Tuning a minibinder against MoaC

The target is cyclic pyranopterin monophosphate synthase MoaC, from Actinomycetota.

Target sequence: MTVDDRARADGTTRIVEVGEKPETAREATAEAWLVTTTETVGALVAGTKKGSPIETAKVAGMIGVKKTPDLLPHCHPVRVTGADVTVEPNVAEGRIHVVTTVRAFDRTGVEMEALTSVSIAALSLYDTAKAFDRSARIEGVRLLAKSGGRSGEYHAPG

Starting binder sequence: GEEAIRELLRMVERKMEADKGLPLTEQEKFMRGFRVLLRQAARMGLTDEEIQEALRRFRKLFDAFN

A model of the two together, with the target as the first chain:
């Protein structure tokens, strides 16, 4: 990277590339919860003849990663290298835990990709759950951890 | 364990058989067996993983029974 052009006759800068960040490995993990009833979680786990709402939600989460720049006006495409969406029911507690980890190699992080992923996966679960519990809620959408980039590592409390 | 899951599903199967001749929809029969599963799993102290496996097997058992 050439630093600075201080003495151009026309006042323009032609040889300086300033402020470009290096591409680095980036990772972010986010979570969300569907909060409902034991019966509703059990129904989603049992599934239907046509398939598993749990597996459908994982696919929805992966789509959410890919669609983030289309949905969020200030998010630009990021070179995503991998993603993992987990959907873990807890029947006794009447809730389902969604966690997405996204990995990329890019100049910007993937926090919004992870957050979008868990939000969309939770919406997929809600879409099925509403037939059993209209009062089901999506709660606790938050970033759990990130690494790489300007501000370094982050880990949510508790 | 596997034995507890099988015992649970036998209880559910007995409920399905008892309901066979009743004037119930397929959905109503499913929900009645399903509720037996959840209630008995709690009484037996099954883990969440065991309950989830039993629920998946119950779906298959119910579809085959009907």
């Amino acid at each position: 990277m050439t630093v600075d052009d201080r003495a151009r006759a026309d006042g323009t800068t032609r040889i300086v590339e300033v402020g470009e960040k290096p591409e680095t490995a980036r990772e972010a993990t986010a979570e969300a919860w569907l909060v409902t009833t034991t019966e509703t979680v059990g129904a989603l786990v049992a599934g239907t003849k046509k398939g598993s709402p749990i597996e459908t939600a994982k696919v929805a989460g992966m789509i959410g990663v890919k669609k983030t720049p289309d949905l969020l006006p200030h998010c630009h495409p990021v070179r995503v290298t991998g993603a993992d969406v987990t959907v873990e029911p807890n029947v006794a507690e009447g809730r389902i835990h969604v966690v997405t980890t996204v990995r990329a190699f890019d100049r910007t992080g993937v926090e919004m990709e992870a957050l979008t992923s868990v939000s969309i996966a939770a919406l997929s679960l809600y879409d099925t759950a509403k037939a059993f519990d209209r009062s089901a809620r999506i709660e606790g959408v938050r970033l759990l951890a990130k690494s790489g980039g300007r501000s370094g590592e982050y880990h949510a409390p508790g | 364990g596997e034995e507890a899951i099988r015992e649970l599903l036998r209880m559910v199967e007995r409920k399905m058989e008892a309901d066979k001749g009743l004037p119930l929809t397929e959905q109503e029969k499913f929900m009645r067996g399903f509720r037996v599963l959840l209630r008995q799993a709690a009484r037996m102290g099954l883990t969440d993983e065991e309950i989830q496996e039993a629920l998946r097997r119950f779906r298959k058992l119910f579809d085959a029974f009907n």

All structures and binding changes here are computational predictions, and none has been confirmed by measurement.

What happens when the binder's Asp48, on helix 3, is mutated to Trp?

Result: The predicted effect is strongly negative. Asp48 rests against the target's Asn90 and Val91 and hydrogen bonds to the backbone of Val91 and Ala92. With Trp there, the binder has no reliable modelled position on the target. A bulky ring system is probably a poor substitute for a small polar group so close to the target's backbone. The starting design remains the current lead.

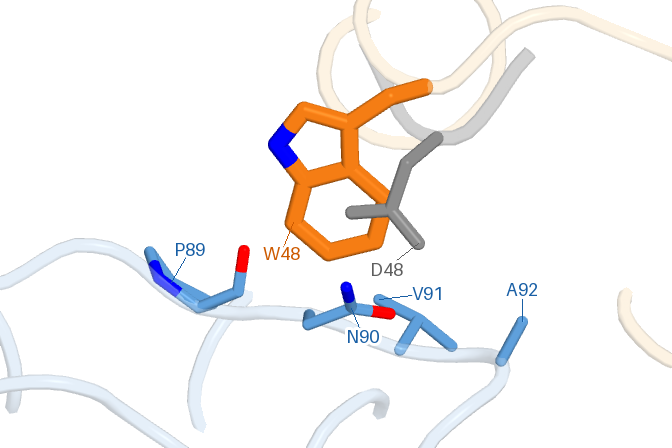
Asp48 to Trp, overlaid on the earlier design's pose, with the old side chain in gray, the new one in orange and target residues Pro89, Asn90, Val91 and Ala92 in blue. Throughout, dashed lines are the polar contacts of just the one model drawn; only those that persist from model to model count as bonds in the text.

How does the binder fare with Arg35 to Gln on helix 2 and Asp63 to Glu on helix 3?

Result: Computed binding goes down sharply, and neither mutation is kept. In the current lead, Arg35 forms a salt bridge with the target's Glu39, and Asp63 lies against the target's Lys49. The candidate cannot be placed with confidence. Neutral Gln cannot maintain a salt bridge, which is a plausible cause, though the longer acid at position 63 may also contribute.

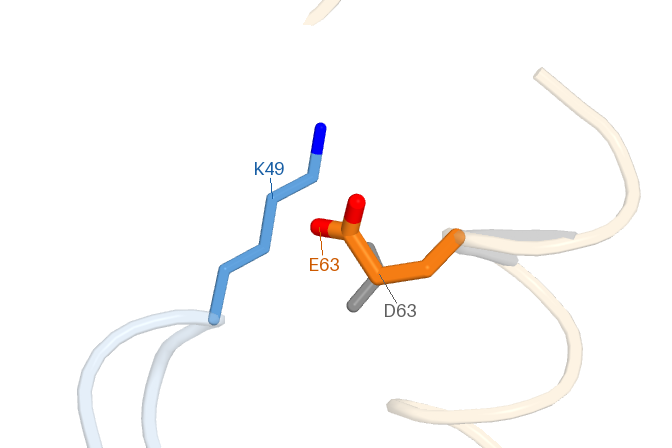
Asp63 to Glu, overlaid on the earlier pose, beside the target's Lys49.

What about Asp48 to Asn together with Arg56 to Lys, both on helix 3?

Result: This pair is predicted to boost binding. Asn48 keeps the contact with the target's Asn90 and the hydrogen bond to the Val91 backbone, and it bonds to the backbone of Pro89 in place of Ala92. Unlike a charged Asp, an Asn side chain can donate a hydrogen bond, which may suit this stretch of backbone. Lys56 settles against the target's Val45, which Arg56 only grazes, and the binder's Leu38 gains contact with the target's Glu39. The credit cannot be divided between the mutations, and both go forward in the new current lead.

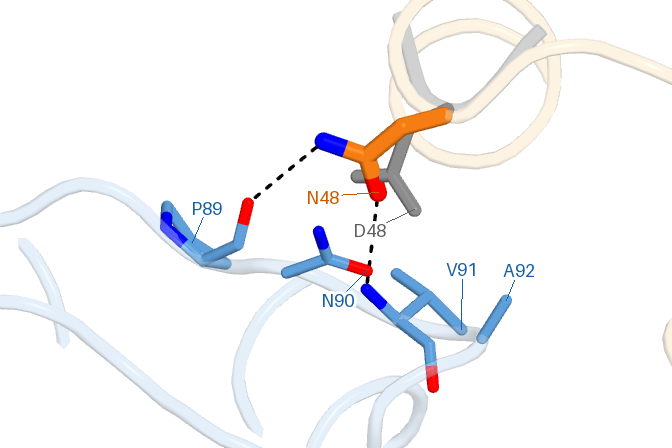
Asp48 to Asn, with the target's Pro89, Asn90, Val91 and Ala92.

What is the effect of Ile51 to Trp and Arg59 to His, again on helix 3?

Result: The candidate is expected to reduce affinity greatly and is set aside. In the current lead, Ile51 makes a hydrophobic contact with the target's Val91, while Arg59 reaches a target loop, hydrogen bonding to the backbone of Gly47 and touching Thr48. No dependable arrangement emerges for the mutant. Trp may be too large beside Val91, and His may be too short to reach the loop.

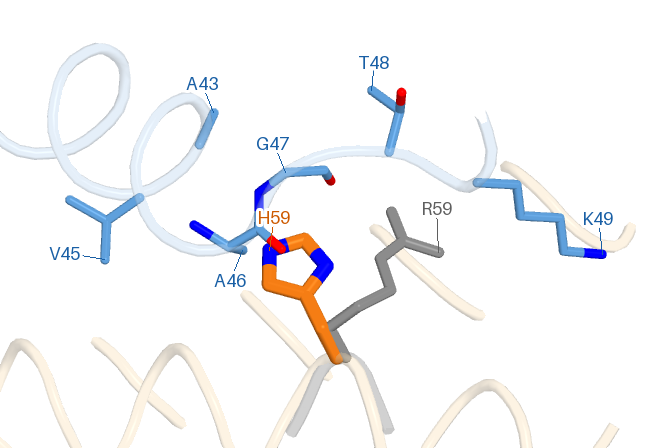
Arg59 to His, overlaid on the earlier pose, near target residues including Ala46, Gly47 and Thr48.

How does binding respond to Leu55 to Tyr with Arg59 to Glu, one helical turn apart?

Result: Computed binding falls a long way, so the current lead stands. Leu55 sits on a target helix, over the small, nonpolar Gly42, Val45 and Ala46. The candidate's own contacts are uncertain, but Tyr would bring a large ring and a hydroxyl to that patch. Glu, meanwhile, reverses the charge at position 59 and lacks the donor groups that Arg can offer the target's Gly47 backbone. Either could explain the loss.

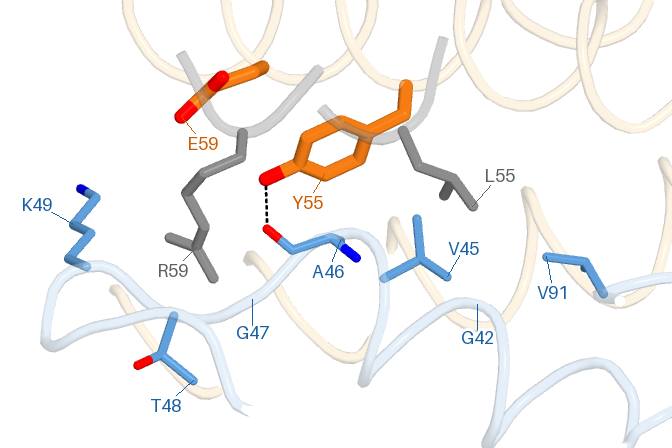
Leu55 to Tyr and Arg59 to Glu, with target residues including Gly42, Val45, Ala46 and Gly47.

What does Leu55 to Thr do on its own?

Result: It is predicted to diminish binding substantially and is not retained. Thr55 touches the same target residues as Leu, namely Gly42, Val45 and Ala46, but the surrounding interface shifts. The binder's Glu26 loses its salt bridge to the target's Lys49, and the binder's Phe34 loses contact with the target's Ala43. Binder residue Leu38 moves from the target's Glu39 to Thr38, and binder residue Asn48 gains a hydrogen bond to the target's Glu88. The shorter, more polar Thr probably covers the nonpolar patch less well, a reminder that keeping the same neighbors does not guarantee the same fit.

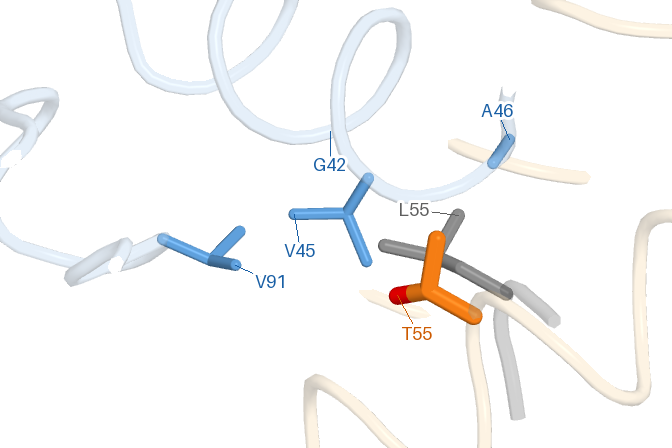
Leu55 to Thr, with the target's Gly42, Val45, Ala46 and Val91.

What follows from Asn48 to Gln combined with Leu55 to Met?

Result: The predicted effect is heavily negative, and the current lead is unchanged. Both mutations preserve chemical character, yet the binder no longer finds a convincing placement. The extra carbon in Gln could push its amide out of line with the target backbone at Pro89 and Val91. Flexible, unbranched Met could also fit less snugly than Leu over the target's Gly42, Val45 and Ala46.

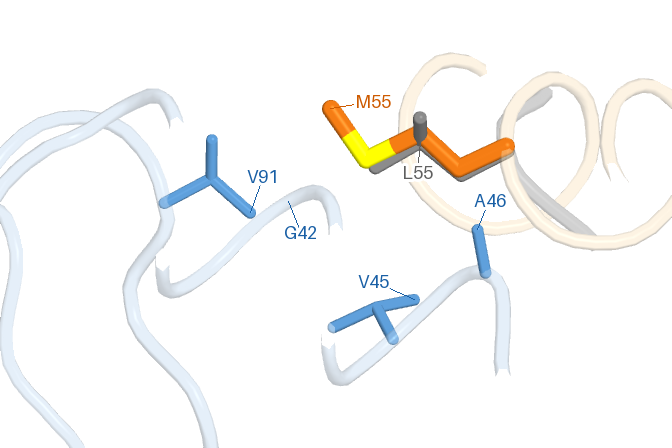
Leu55 to Met, with the target's Gly42, Val45, Ala46 and Val91.

How does the single mutation Gln52 to Asp, on helix 3, turn out?

Result: Expected affinity drops steeply, so Gln52 stays. It lies against the target's Val45 and Pro89 and hydrogen bonds to the Pro89 backbone. With Asp, the modelled complex is too uncertain to show contacts. Asp is shorter, negatively charged and has no amide to donate a hydrogen bond, so it likely gives up both reach and suitable chemistry.

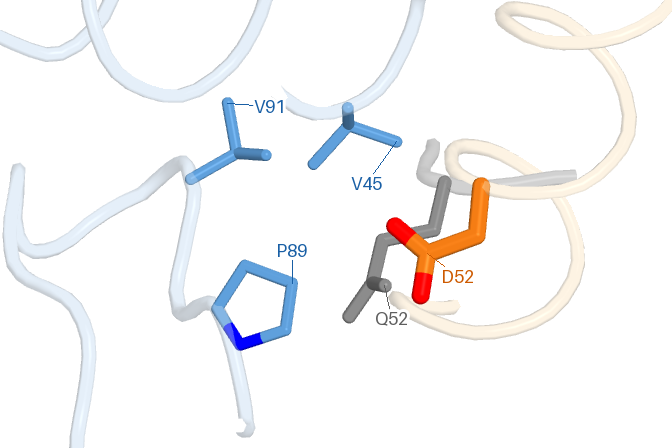
Gln52 to Asp, with the target's Val45, Pro89 and Val91.

What comes of Gln27 to Met on helix 2 with Phe65 to Met on helix 3?

Result: Computed binding goes up, and this candidate becomes the current lead with both mutations. Neither position is in consistent contact with the target before or after, so the contacts do not explain the gain.

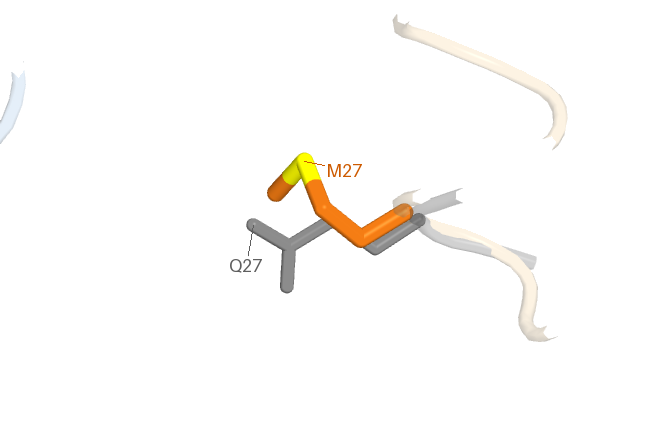
Gln27 to Met, with no target residue near enough to be drawn.

What happens with Phe34 to Val, on helix 2?

Result: This mutation is expected to enhance affinity greatly. Phe34 spans the target's Glu39, Gly42 and Ala43, whereas Val34 touches only Gly42. Its neighbors on the binder, however, join the interface: Phe30 now meets the target's Ala43 and Ala46, and the recently introduced Met27 meets the target's Phe132. A reasonable reading is that the large ring holds helix 2 away from the target, and a compact hydrophobic side chain lets more of that helix settle. Val34 is carried into the current lead.

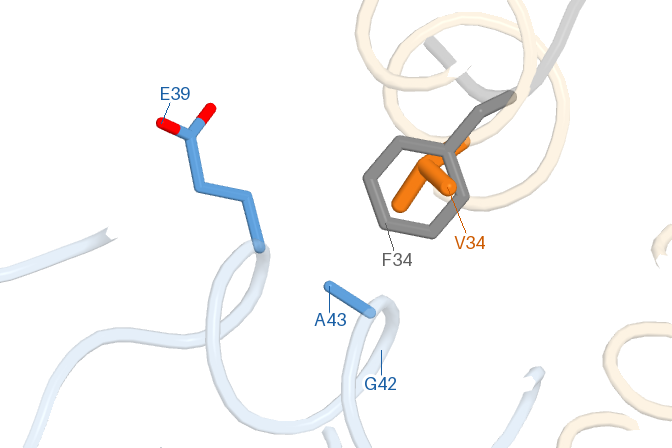
Phe34 to Val, with the target's Glu39, Gly42 and Ala43.

How does a candidate with Glu26 to Pro on helix 2 and Gln52 to Val on helix 3 compare?

Result: Its predicted binding is far weaker, and it is discarded. In the current lead, Glu26 pairs with the target's Lys49, and Gln52 hydrogen bonds to the target's Pro89 backbone. Neither replacement side chain can make those polar interactions, and no trustworthy complex is predicted. Pro may also disturb the local shape of helix 2.

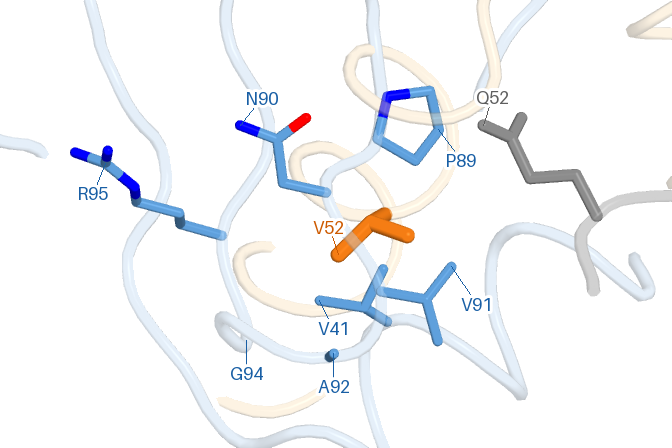
Gln52 to Val, overlaid on the earlier pose, with target residues including Pro89, Asn90 and Val91.

What about Leu38 to Phe on helix 2, paired with Arg59 to Gln?

Result: The pair is predicted to diminish binding severely, leaving the current lead in place. Leu38 nestles against the target's Thr38 and Glu39. Arg59 runs along the target's Ala46, Gly47 and Thr48 and bonds to the Gly47 backbone. Where the candidate would sit is unclear, but Phe might crowd the target helix, and Gln, although able to donate a hydrogen bond, might fall short of the loop.

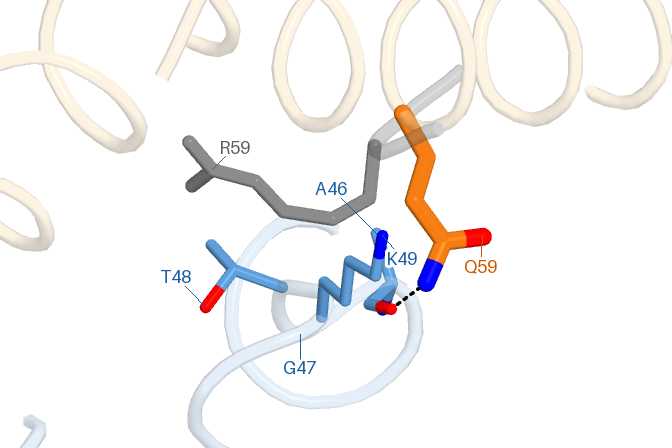
Arg59 to Gln, with the target's Ala46, Gly47, Thr48 and Lys49.

What do the adjacent mutations Ile51 to Lys and Gln52 to Asp do together?

Result: Computed binding goes down by a wide margin, and both are dropped. The original residues cover the target's Val91, Val45 and Pro89, a nonpolar surface that probably offers little to charged groups, and the candidate has no well-defined binding position. Gln52 to Asp is already very damaging alone in an earlier lead, so this says little about Lys51 itself.

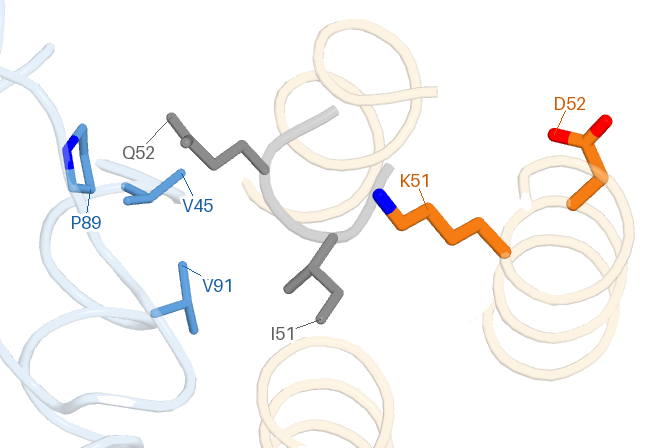
Ile51 to Lys and Gln52 to Asp, overlaid on the earlier pose, with the target's Val45, Pro89 and Val91.

How does helix 2 respond to Met31 to Gly plus Leu38 to Phe?

Result: The predicted effect is large and negative, so the current lead holds. Met31 contacts the target's Glu39, Ala43 and Phe132, and Leu38 contacts the target's Thr38 and Glu39. The mutant's placement is unresolved. Gly removes a side chain altogether and tends to loosen helices, while Phe may again be too bulky, although it has not been tested alone.

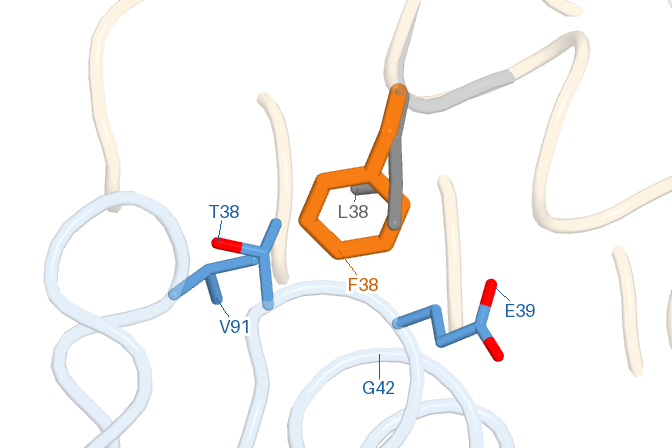
Leu38 to Phe, overlaid on the earlier pose, with the target's Thr38, Glu39, Gly42 and Val91.

What is the outcome of Met31 to Trp with Arg59 to Leu?

Result: This candidate is expected to reduce affinity sharply and is not adopted. Trp31 still touches the target's Glu39 and Phe132 but loses Ala43, and the binder's Met27 loses its contact with Phe132. Leu59 still lies along the target's Ala46, Gly47 and Thr48, but the hydrogen bond to Gly47 is gone. The cost may come from that missing bond, from poorer packing around the large Trp, or from both.

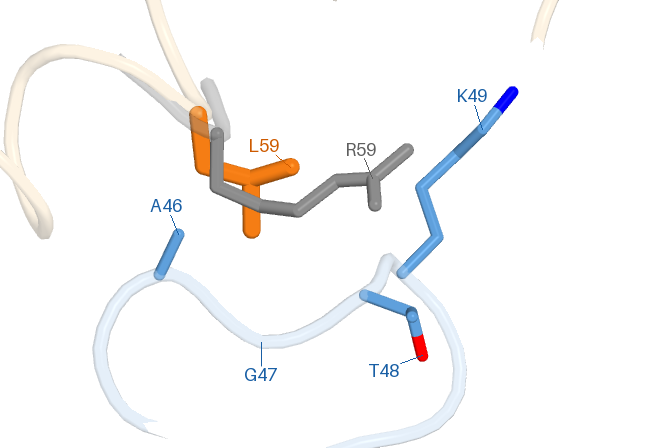
Arg59 to Leu, with the target's Ala46, Gly47, Thr48 and Lys49.

What happens when Leu55 to His is combined with Arg59 to Ala?

Result: Modelled binding is much lower, and neither mutation is kept. In the current lead, Leu55 fits among the target's Gly42, Val45, Ala46 and Val91, and Arg59 bonds to the target's Gly47 backbone. The candidate yields no reliable view of its contacts. Polar His is probably a poor match for the nonpolar patch, and Ala has neither the length nor the donor groups of Arg.

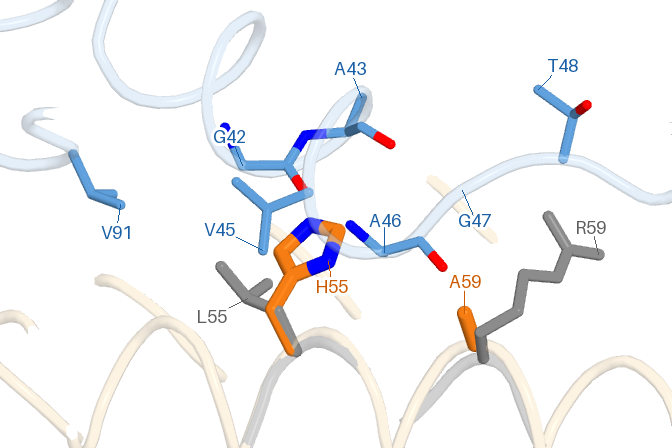
Leu55 to His and Arg59 to Ala, with target residues including Gly42, Val45, Ala46, Gly47 and Val91.

The best design overall is the current lead, which carries Gln27 to Met, Phe34 to Val, Asp48 to Asn, Arg56 to Lys and Phe65 to Met. It is predicted to bind far better than the starting design, and its interface is modelled with confidence.

Final binder sequence: GEEAIRELLRMVERKMEADKGLPLTEMEKFMRGVRVLLRQAARMGLTNEEIQEALKRFRKLFDAMN

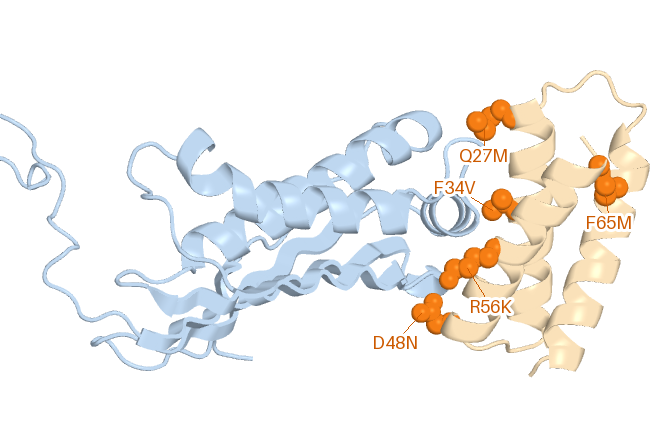
The whole final complex, with the target in pale blue, the binder in pale orange and the side chains that differ from the start as orange spheres.

For this target, the predictions favor a binder that lays closely fitting hydrophobic side chains over the target's Gly42, Ala43, Val45 and Ala46 and the nearby Val91 and Phe132. The clearest evidence comes from single mutations in the binder: compact Val is much preferred to Phe at position 34, and Leu to Thr at position 55. The binder's Met27, Phe30, Met31, Leu38 and Ile51 complete this surface, with Lys56 resting on the target's Val45.

Around that core, the predictions favor polar side chains of the right length to hydrogen bond with the target's backbone. The binder's Asn48 and Gln52 do this along the target strand around Pro89, and its Arg59 does so at the target's Gly47 loop. The binder's Glu26 and Arg35 supply opposite charges for the target's Lys49 and Glu39, respectively.

The changes most clearly to avoid are Trp at binder position 48, Asp at 52 and Thr at 55. Every candidate that replaces Glu26, Met31, Arg35, Leu38, Ile51 or Arg59 also has much weaker predicted binding. Those mutations all come in pairs, so their individual costs are unknown, but the predictions favor keeping these residues.